# Designing a nanobody against a Bacteroidota C1q domain-containing protein

A site made mostly of β-strands poses a particular chemical problem. Strands can offer backbone groups for hydrogen bonding, while their side chains place greasy and polar patches close together, so a binder has to accommodate both kinds of chemistry. Our target, a C1q domain-containing protein from Bacteroidota, presents such a site, and our binder is a nanobody. All structures and binding effects here are predictions from computer-generated interfaces, and none has been measured.

Target sequence: MTKKVLSVINITFEILEKNPPTLVIEANGTVNSSGWLNAQLNPFVYVVPPIDGIYEFNFVANKPTGIVLEVITVIHSKPFFWDNFPPDLKGIKVYAETDDVTVKL

Starting nanobody: EVQLVESGGGLVQAGGSLRLSCAASGSDFSRNSLGWYRQAPGKQRVVVASITSKGIEGYSNSVKGRFTISRDNAKNTVYLQMNSLKPEDTAVYYCWLLTPALVLYWGQGTQVTVSS

Here is the predicted structure of the unmutated complex.
Amino acid sequence: MTKKVLSVINITFEILEKNPPTLVIEANGTVNSSGWLNAQLNPFVYVVPPIDGIYEFNFVANKPTGIVLEVITVIHSKPFFWDNFPPDLKGIKVYAETDDVTVKL
Amino acid sequence: EVQLVESGGGLVQAGGSLRLSCAASGSDFSRNSLGWYRQAPGKQRVVVASITSKGIEGYSNSVKGRFTISRDNAKNTVYLQMNSLKPEDTAVYYCWLLTPALVLYWGQGTQVTVSS
Repeated sequence: MTKKVLSVINITFEILEKNPPTLVIEANGTVNSSGWLNAQLNPFVYVVPPIDGIYEFNFVANKPTGIVLEVITVIHSKPFFWDNFPPDLKGIKVYAETDDVTVKL
Repeated sequence: EVQLVESGGGLVQAGGSLRLSCAASGSDFSRNSLGWYRQAPGKQRVVVASITSKGIEGYSNSVKGRFTISRDNAKNTVYLQMNSLKPEDTAVYYCWLLTPALVLYWGQGTQVTVSS
């Protein structure tokens, strides 16, 4: 079962100079136990581009189904590769269950 | 091995400012990400701000435009400048440090109280 991670720690990004350029986004967060898998950033889908240029993602992972350690655990997302990212991109916002973080480019 | 010591908390009137400091020891500070969480009474600990080793600053929506995170690698210290404080900002503020190996360390916290 896919769920938002508990909280966001930070966001990192890097621009790969390709043609077209690629933005690589990763995040670190916390979960409430061991055993979470497949941490990733799921982009929001927009009908029109966000007016402020801040593009949004949900930070999600697969909840464990077996026996776990009930301890706050750091989790790292898979990289999100954004080929030909929007020219109006000004920032990235990442949502967790309890909070969010925005970084500006 | 890593130790984090917060300071700068206190009582301030709404609209005022405070600057929190967090001194780190026991690791190579320049390679670490640093940041702040806060916990209001009866609430969960939530992110306030972060700064990566490359200087990428992140902010929660609740503090954007009012708070500024910075780091001084020569002093092994991360700062949180808090302006335009509101009663809703009342919380224990915790410094955190995240190593490249994804090991997370916490400070003991410093109380910030904003009176109306």

Residues are numbered sequentially along each chain, without an antibody numbering scheme. At the start, the nanobody's framework meets target residues S7, V8 and T98 through V101. Its binding loops, CDR1 to CDR3, reach target I9, N10, F13, N28, V74, H76, T102 and V103. Every substitution is made in the binder and judged against the parent sequence, meaning the best design so far.

## Trial 1: E57F

Binder E57, in CDR2, only grazes target T102, V103 and K104. One would expect the E57F variant to bind the target much more weakly than the parent sequence does.

The model gives no reliable bound arrangement, so there are no new contacts to read. The ring may be too bulky here, or the glutamate's negative charge may be useful near target K104.

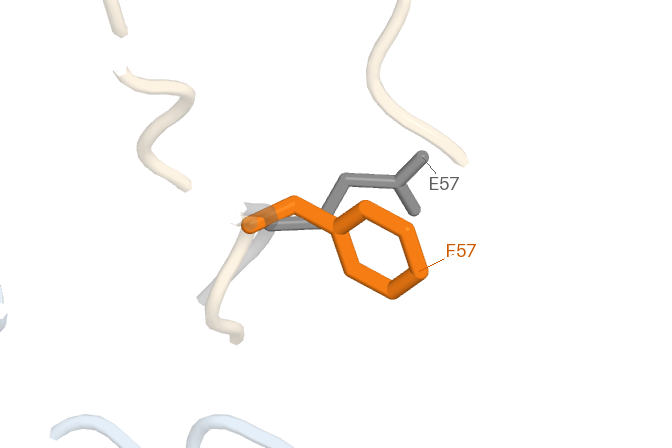
E57F laid onto the parent's pose, with the old side chain gray and the new one orange; target residues, blue in these close-ups, are too distant to appear here. Throughout, dashed lines are the polar contacts of just the one model drawn; the text follows the consensus of the predictions, so the two can differ.

## Trial 2: A101S

Binder A101, in CDR3, has no stable contact with the target. The A101S mutant should, by prediction, bind less avidly than the parent sequence.

Serine makes no lasting contact either, so the contacts do not explain the loss. An effect on the loop's shape is one possibility.

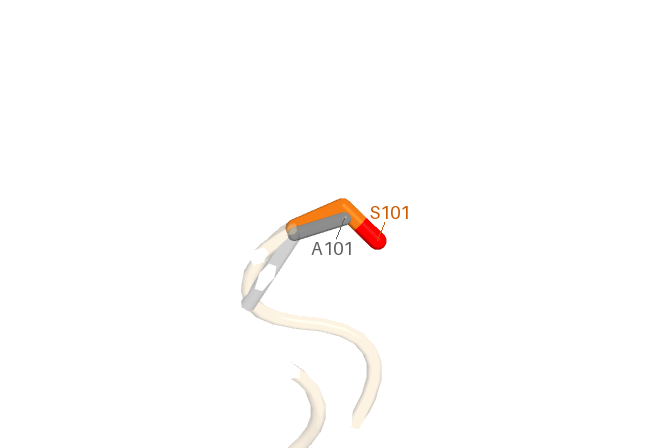
A101S, with no target residue near enough to be drawn.

## Trial 3: L104R

Binder L104, in CDR3, rests against target V74. The L104R variant's predicted grip on the target is far looser than before.

No dependable complex emerges. Valine offers a charged group nothing to pair with, so arginine probably gives up a hydrophobic contact and is costly to bury as well.

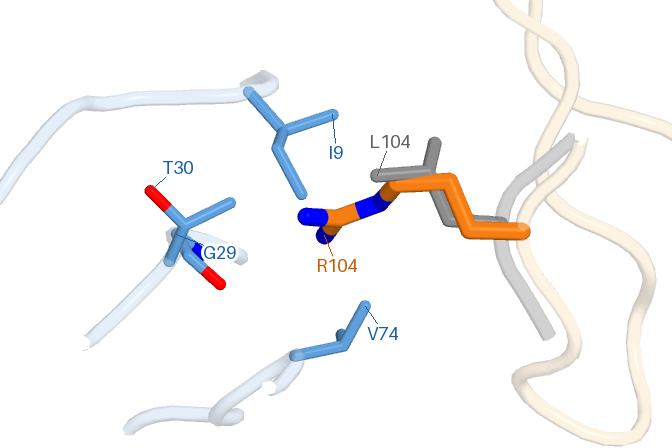
L104R overlaid on the parent's pose, beside target I9, G29, T30 and V74.

## Trial 4: D28I and K54N

Neither binder D28 in CDR1 nor binder K54 in CDR2 touches the target consistently. Versus the parent sequence, the double mutant is predicted to bind far worse.

The new residues also stay out of steady contact, leaving the result unexplained. Both substitutions remove a charge, but we cannot separate their effects.

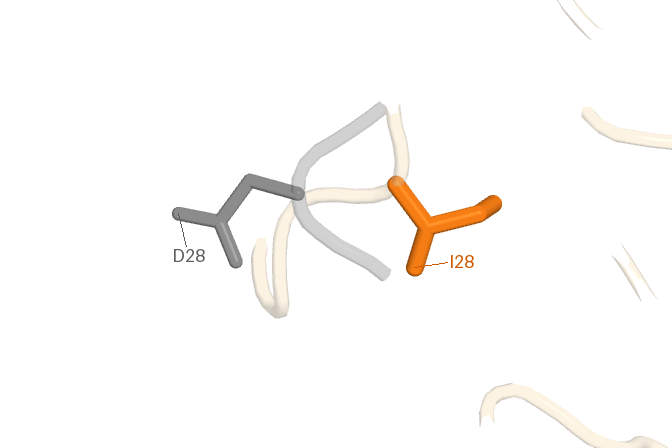
D28I, with no target residue within drawing range.

## Trial 5: S50R and G58R

In the binder's CDR2, S50 sits against target N10, and G58 lightly brushes target V101, T102 and V103. According to the prediction, the S50R/G58R variant binds much worse than the parent sequence.

Its placement on the target becomes uncertain. Two very small residues have become long and charged, so crowding is a plausible cause, though either substitution could be responsible.

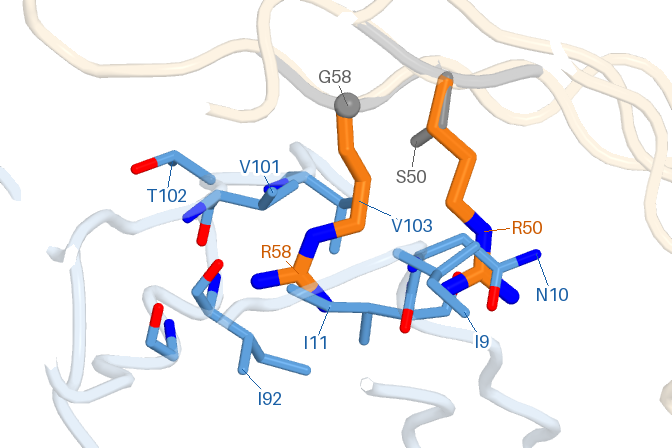
S50R and G58R on the parent's pose, among target residues including I9, N10, I11, V101, T102 and V103.

## Trial 6: T52I and L98M

Binder T52, in CDR2, skims target N10, I11 and T12, while binder L98, in CDR3, nestles against target N28 and V74. The prediction classes this pair as strongly affinity-reducing.

The model cannot settle on a complex. Both new side chains are hydrophobic, which suggests that greasiness alone is insufficient. The lost threonine hydroxyl or the lost leucine shape could matter.

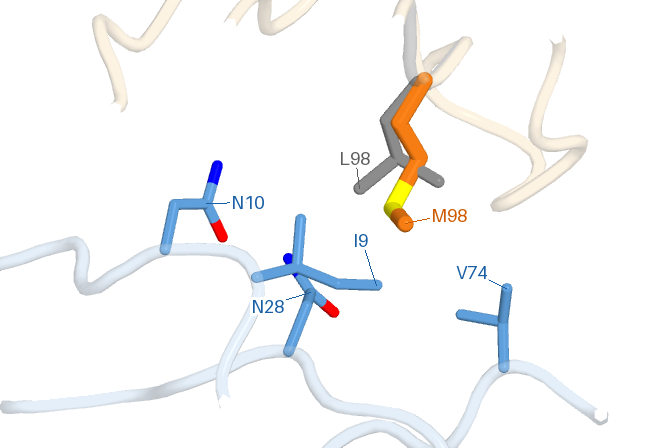
L98M superimposed on the parent's pose, near target I9, N10, N28 and V74.

## Trial 7: I56L and V103S

Binder I56, in CDR2, lies against target F13 and V103. The binder's own V103, in CDR3, has no steady partner. One would expect the I56L/V103S variant to bind more tightly than the parent sequence.

L56 keeps the same partners, S103 remains free, and binder L104 now also reaches target I9. Leucine may fit its hydrophobic patch better, or serine may let CDR3 settle differently. Neither substitution can take the credit alone, and both enter the parent sequence.

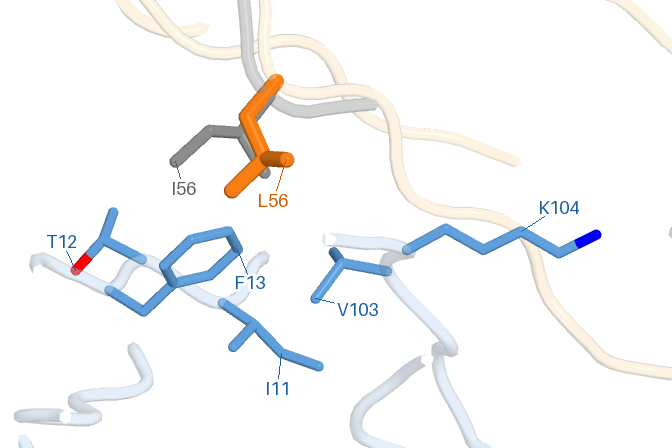
I56L beside target I11, T12, F13, V103 and K104.

## Trial 8: N32D

Binder N32, in CDR1, makes no persistent target contact. The N32D mutant should bind more avidly than the parent sequence, according to the model.

Aspartate has no steady partner either, so direct contacts do not account for the gain. The added negative charge might act at a distance or influence the loop. N32D is carried forward.

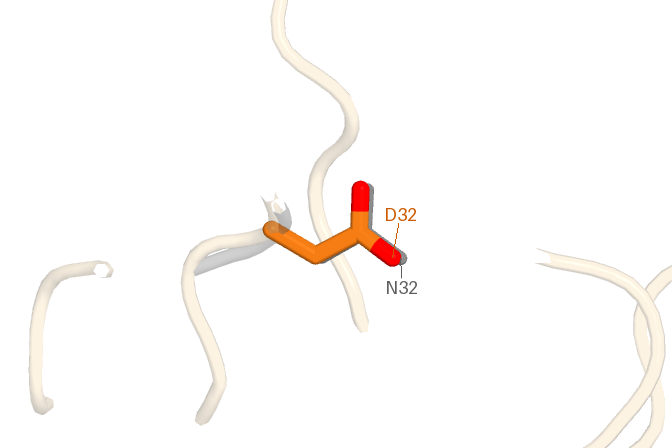
N32D, with no target residue close enough to show.

## Trial 9: S50V and L56S

Binder S50 leans on target N10, and binder L56 on target F13 and V103. The double mutant's computed grip is far looser than the parent's.

No trustworthy bound structure results. Serine at 56 probably forfeits hydrophobic packing, while valine at 50, like the earlier arginine, puts more bulk beside target N10. Their contributions remain entangled.

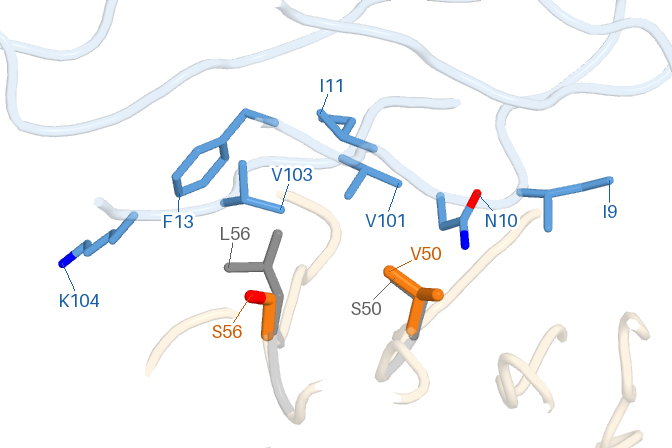
L56S and S50V placed on the parent's pose, with nearby target residues including N10, I11, F13 and V103.

## Trial 10: L102T

Binder L102, in CDR3, presses against target H76. Versus the parent sequence, L102T is predicted to bind about equally well.

Threonine only brushes target N28, V74 and H76, and binder L98 loses its packing with target V74. These contacts appear to be dispensable or offset in some unseen way. With no clear gain, the parent keeps L102.

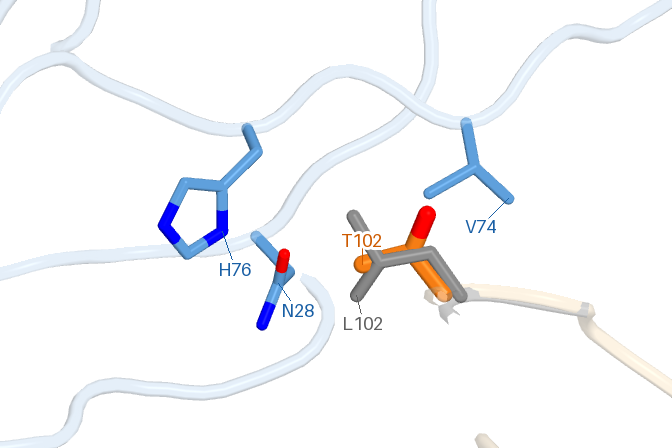
L102T near target N28, V74 and H76.

## Trial 11: K54N and L98F

Binder K54 has no regular partner, whereas binder L98 contacts target N28 and V74. According to the prediction, the K54N/L98F variant binds far worse than the parent sequence.

The model cannot place it with confidence. Phenylalanine may fit poorly in leucine's space, but K54N also appeared in the unfavorable pair of trial 4 and could contribute to both losses.

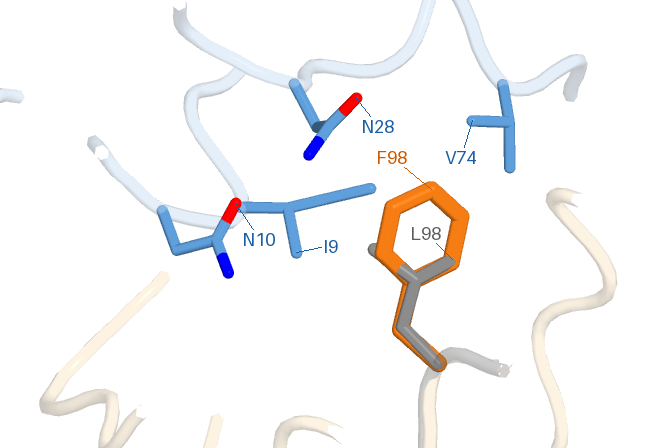
L98F laid onto the parent's pose, next to target I9, N10, N28 and V74.

## Trial 12: S33A

Binder S33, in CDR1, forms a hydrogen bond with target N10. The prediction classes S33A as roughly affinity-neutral.

Alanine lacks the hydroxyl and makes only glancing contact with target N10. A hydrogen bond may bring little net benefit when water can satisfy the same groups, which could be the case here. The parent retains S33.

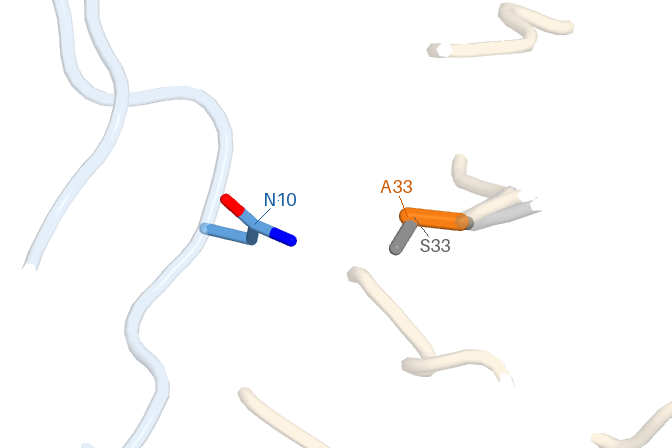
S33A beside target N10.

## Trial 13: L104T

In the current parent, binder L104 lies against both target I9 and V74. One would expect the L104T variant to bind much more weakly than the parent sequence.

No convincing pose is found. Threonine is shorter and more polar, and probably cannot cover this hydrophobic patch. Together with L104R, this points to a need for a nonpolar side chain of about leucine's size.

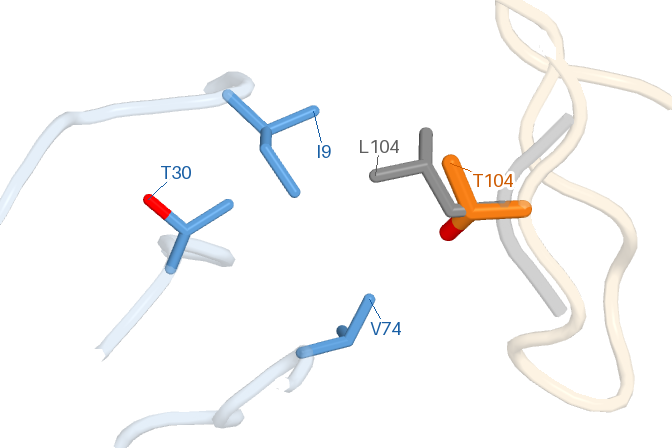
L104T overlaid on the parent's pose, near target I9, T30 and V74.

## Trial 14: G58V and L104Y

Binder G58 grazes the target strand from V101 to V103, and binder L104 covers target I9 and V74. The double mutant should, by prediction, bind far less avidly than the parent sequence.

Its bound position is unresolved. Tyrosine may be too large or too polar for position 104, and valine may crowd the strand that glycine approaches. Either could suffice.

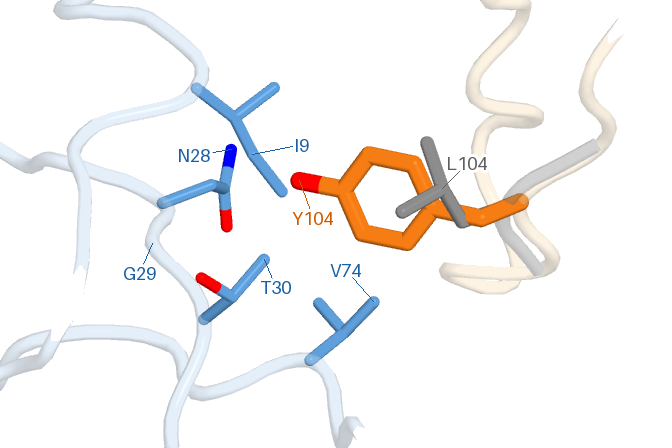
L104Y on the parent's pose, beside target I9, N28, G29, T30 and V74.

## Trial 15: Y59I and L98G

Binder Y59, in CDR2, shares a backbone-to-backbone hydrogen bond with target T102, while binder L98 meets target N28 and V74. This variant's modelled grip is much looser than the parent's.

Again there is no reliable complex to inspect. Glycine removes the side chain at 98 and may make CDR3 more flexible. Isoleucine could still form the backbone bond at 59, so any harm there is probably indirect.

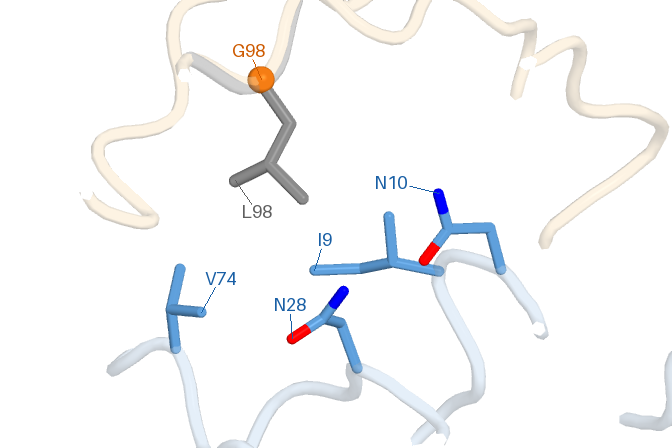
L98G superimposed on the parent's pose, near target I9, N10, N28 and V74.

## Trial 16: L98I and L102M

Binder L98 sits against target N28 and V74, and binder L102 against target H76. Versus the parent sequence, the L98I/L102M variant is predicted to bind far worse.

The model finds no secure placement. Because position 102 tolerates threonine, suspicion falls on isoleucine at 98, which branches closer to the backbone than leucine does. Methionine at 102 is untested alone, however, so this remains an inference.

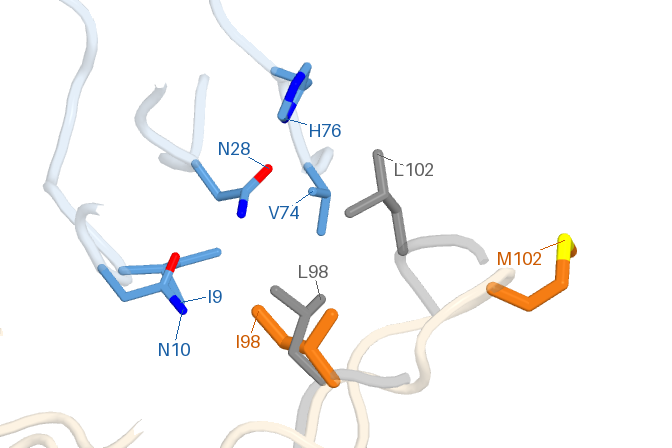
L102M and L98I laid onto the parent's pose, with target I9, N10, N28, V74 and H76.

## What this target wants from a binder

The best design carries N32D, I56L and V103S. Its interface is modelled with confidence, and it is predicted to bind far better than the starting nanobody.

Final nanobody: EVQLVESGGGLVQAGGSLRLSCAASGSDFSRDSLGWYRQAPGKQRVVVASITSKGLEGYSNSVKGRFTISRDNAKNTVYLQMNSLKPEDTAVYYCWLLTPALSLYWGQGTQVTVSS

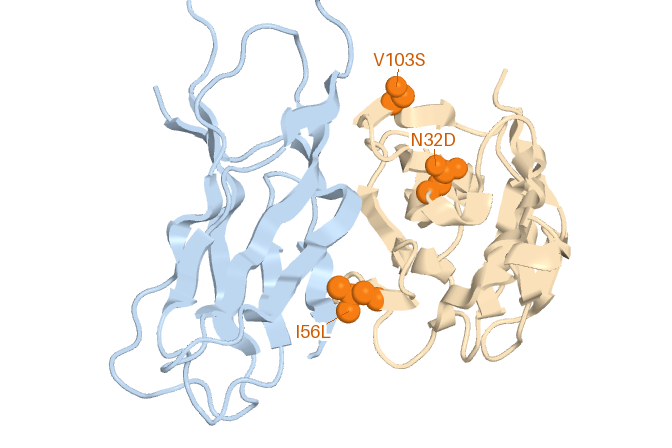
The whole final complex, with the target pale blue, the binder pale orange and the side chains that differ from the start as orange spheres.

The predictions favor hydrophobic side chains of suitable shape on the target's greasy patches. The clearest case is binder L104 over target I9 and V74, where a charged or small polar replacement should be avoided. They also favor L56 against target F13 and V103, and L98 against target N28 and V74, although these positions were only changed in pairs.

The modelled interface also rests on binder residues that were never varied. Y37 hydrogen-bonds to target S7 and the backbone of V8, V46 and V47 lie along target T98, D99 and V101, and W96 covers target I9. Hydrogen bonds involving backbone link binder V47, Y59 and N61 to target D99, T102 and D100, respectively.

In the binder, the predictions favor keeping positions 50 and 58 small, again on paired evidence, and avoiding phenylalanine in place of E57. They tolerate alanine at 33 and threonine at 102. Away from steady contact, they prefer aspartate to asparagine at 32 and alanine to serine at 101, so even residues that appear idle deserve care.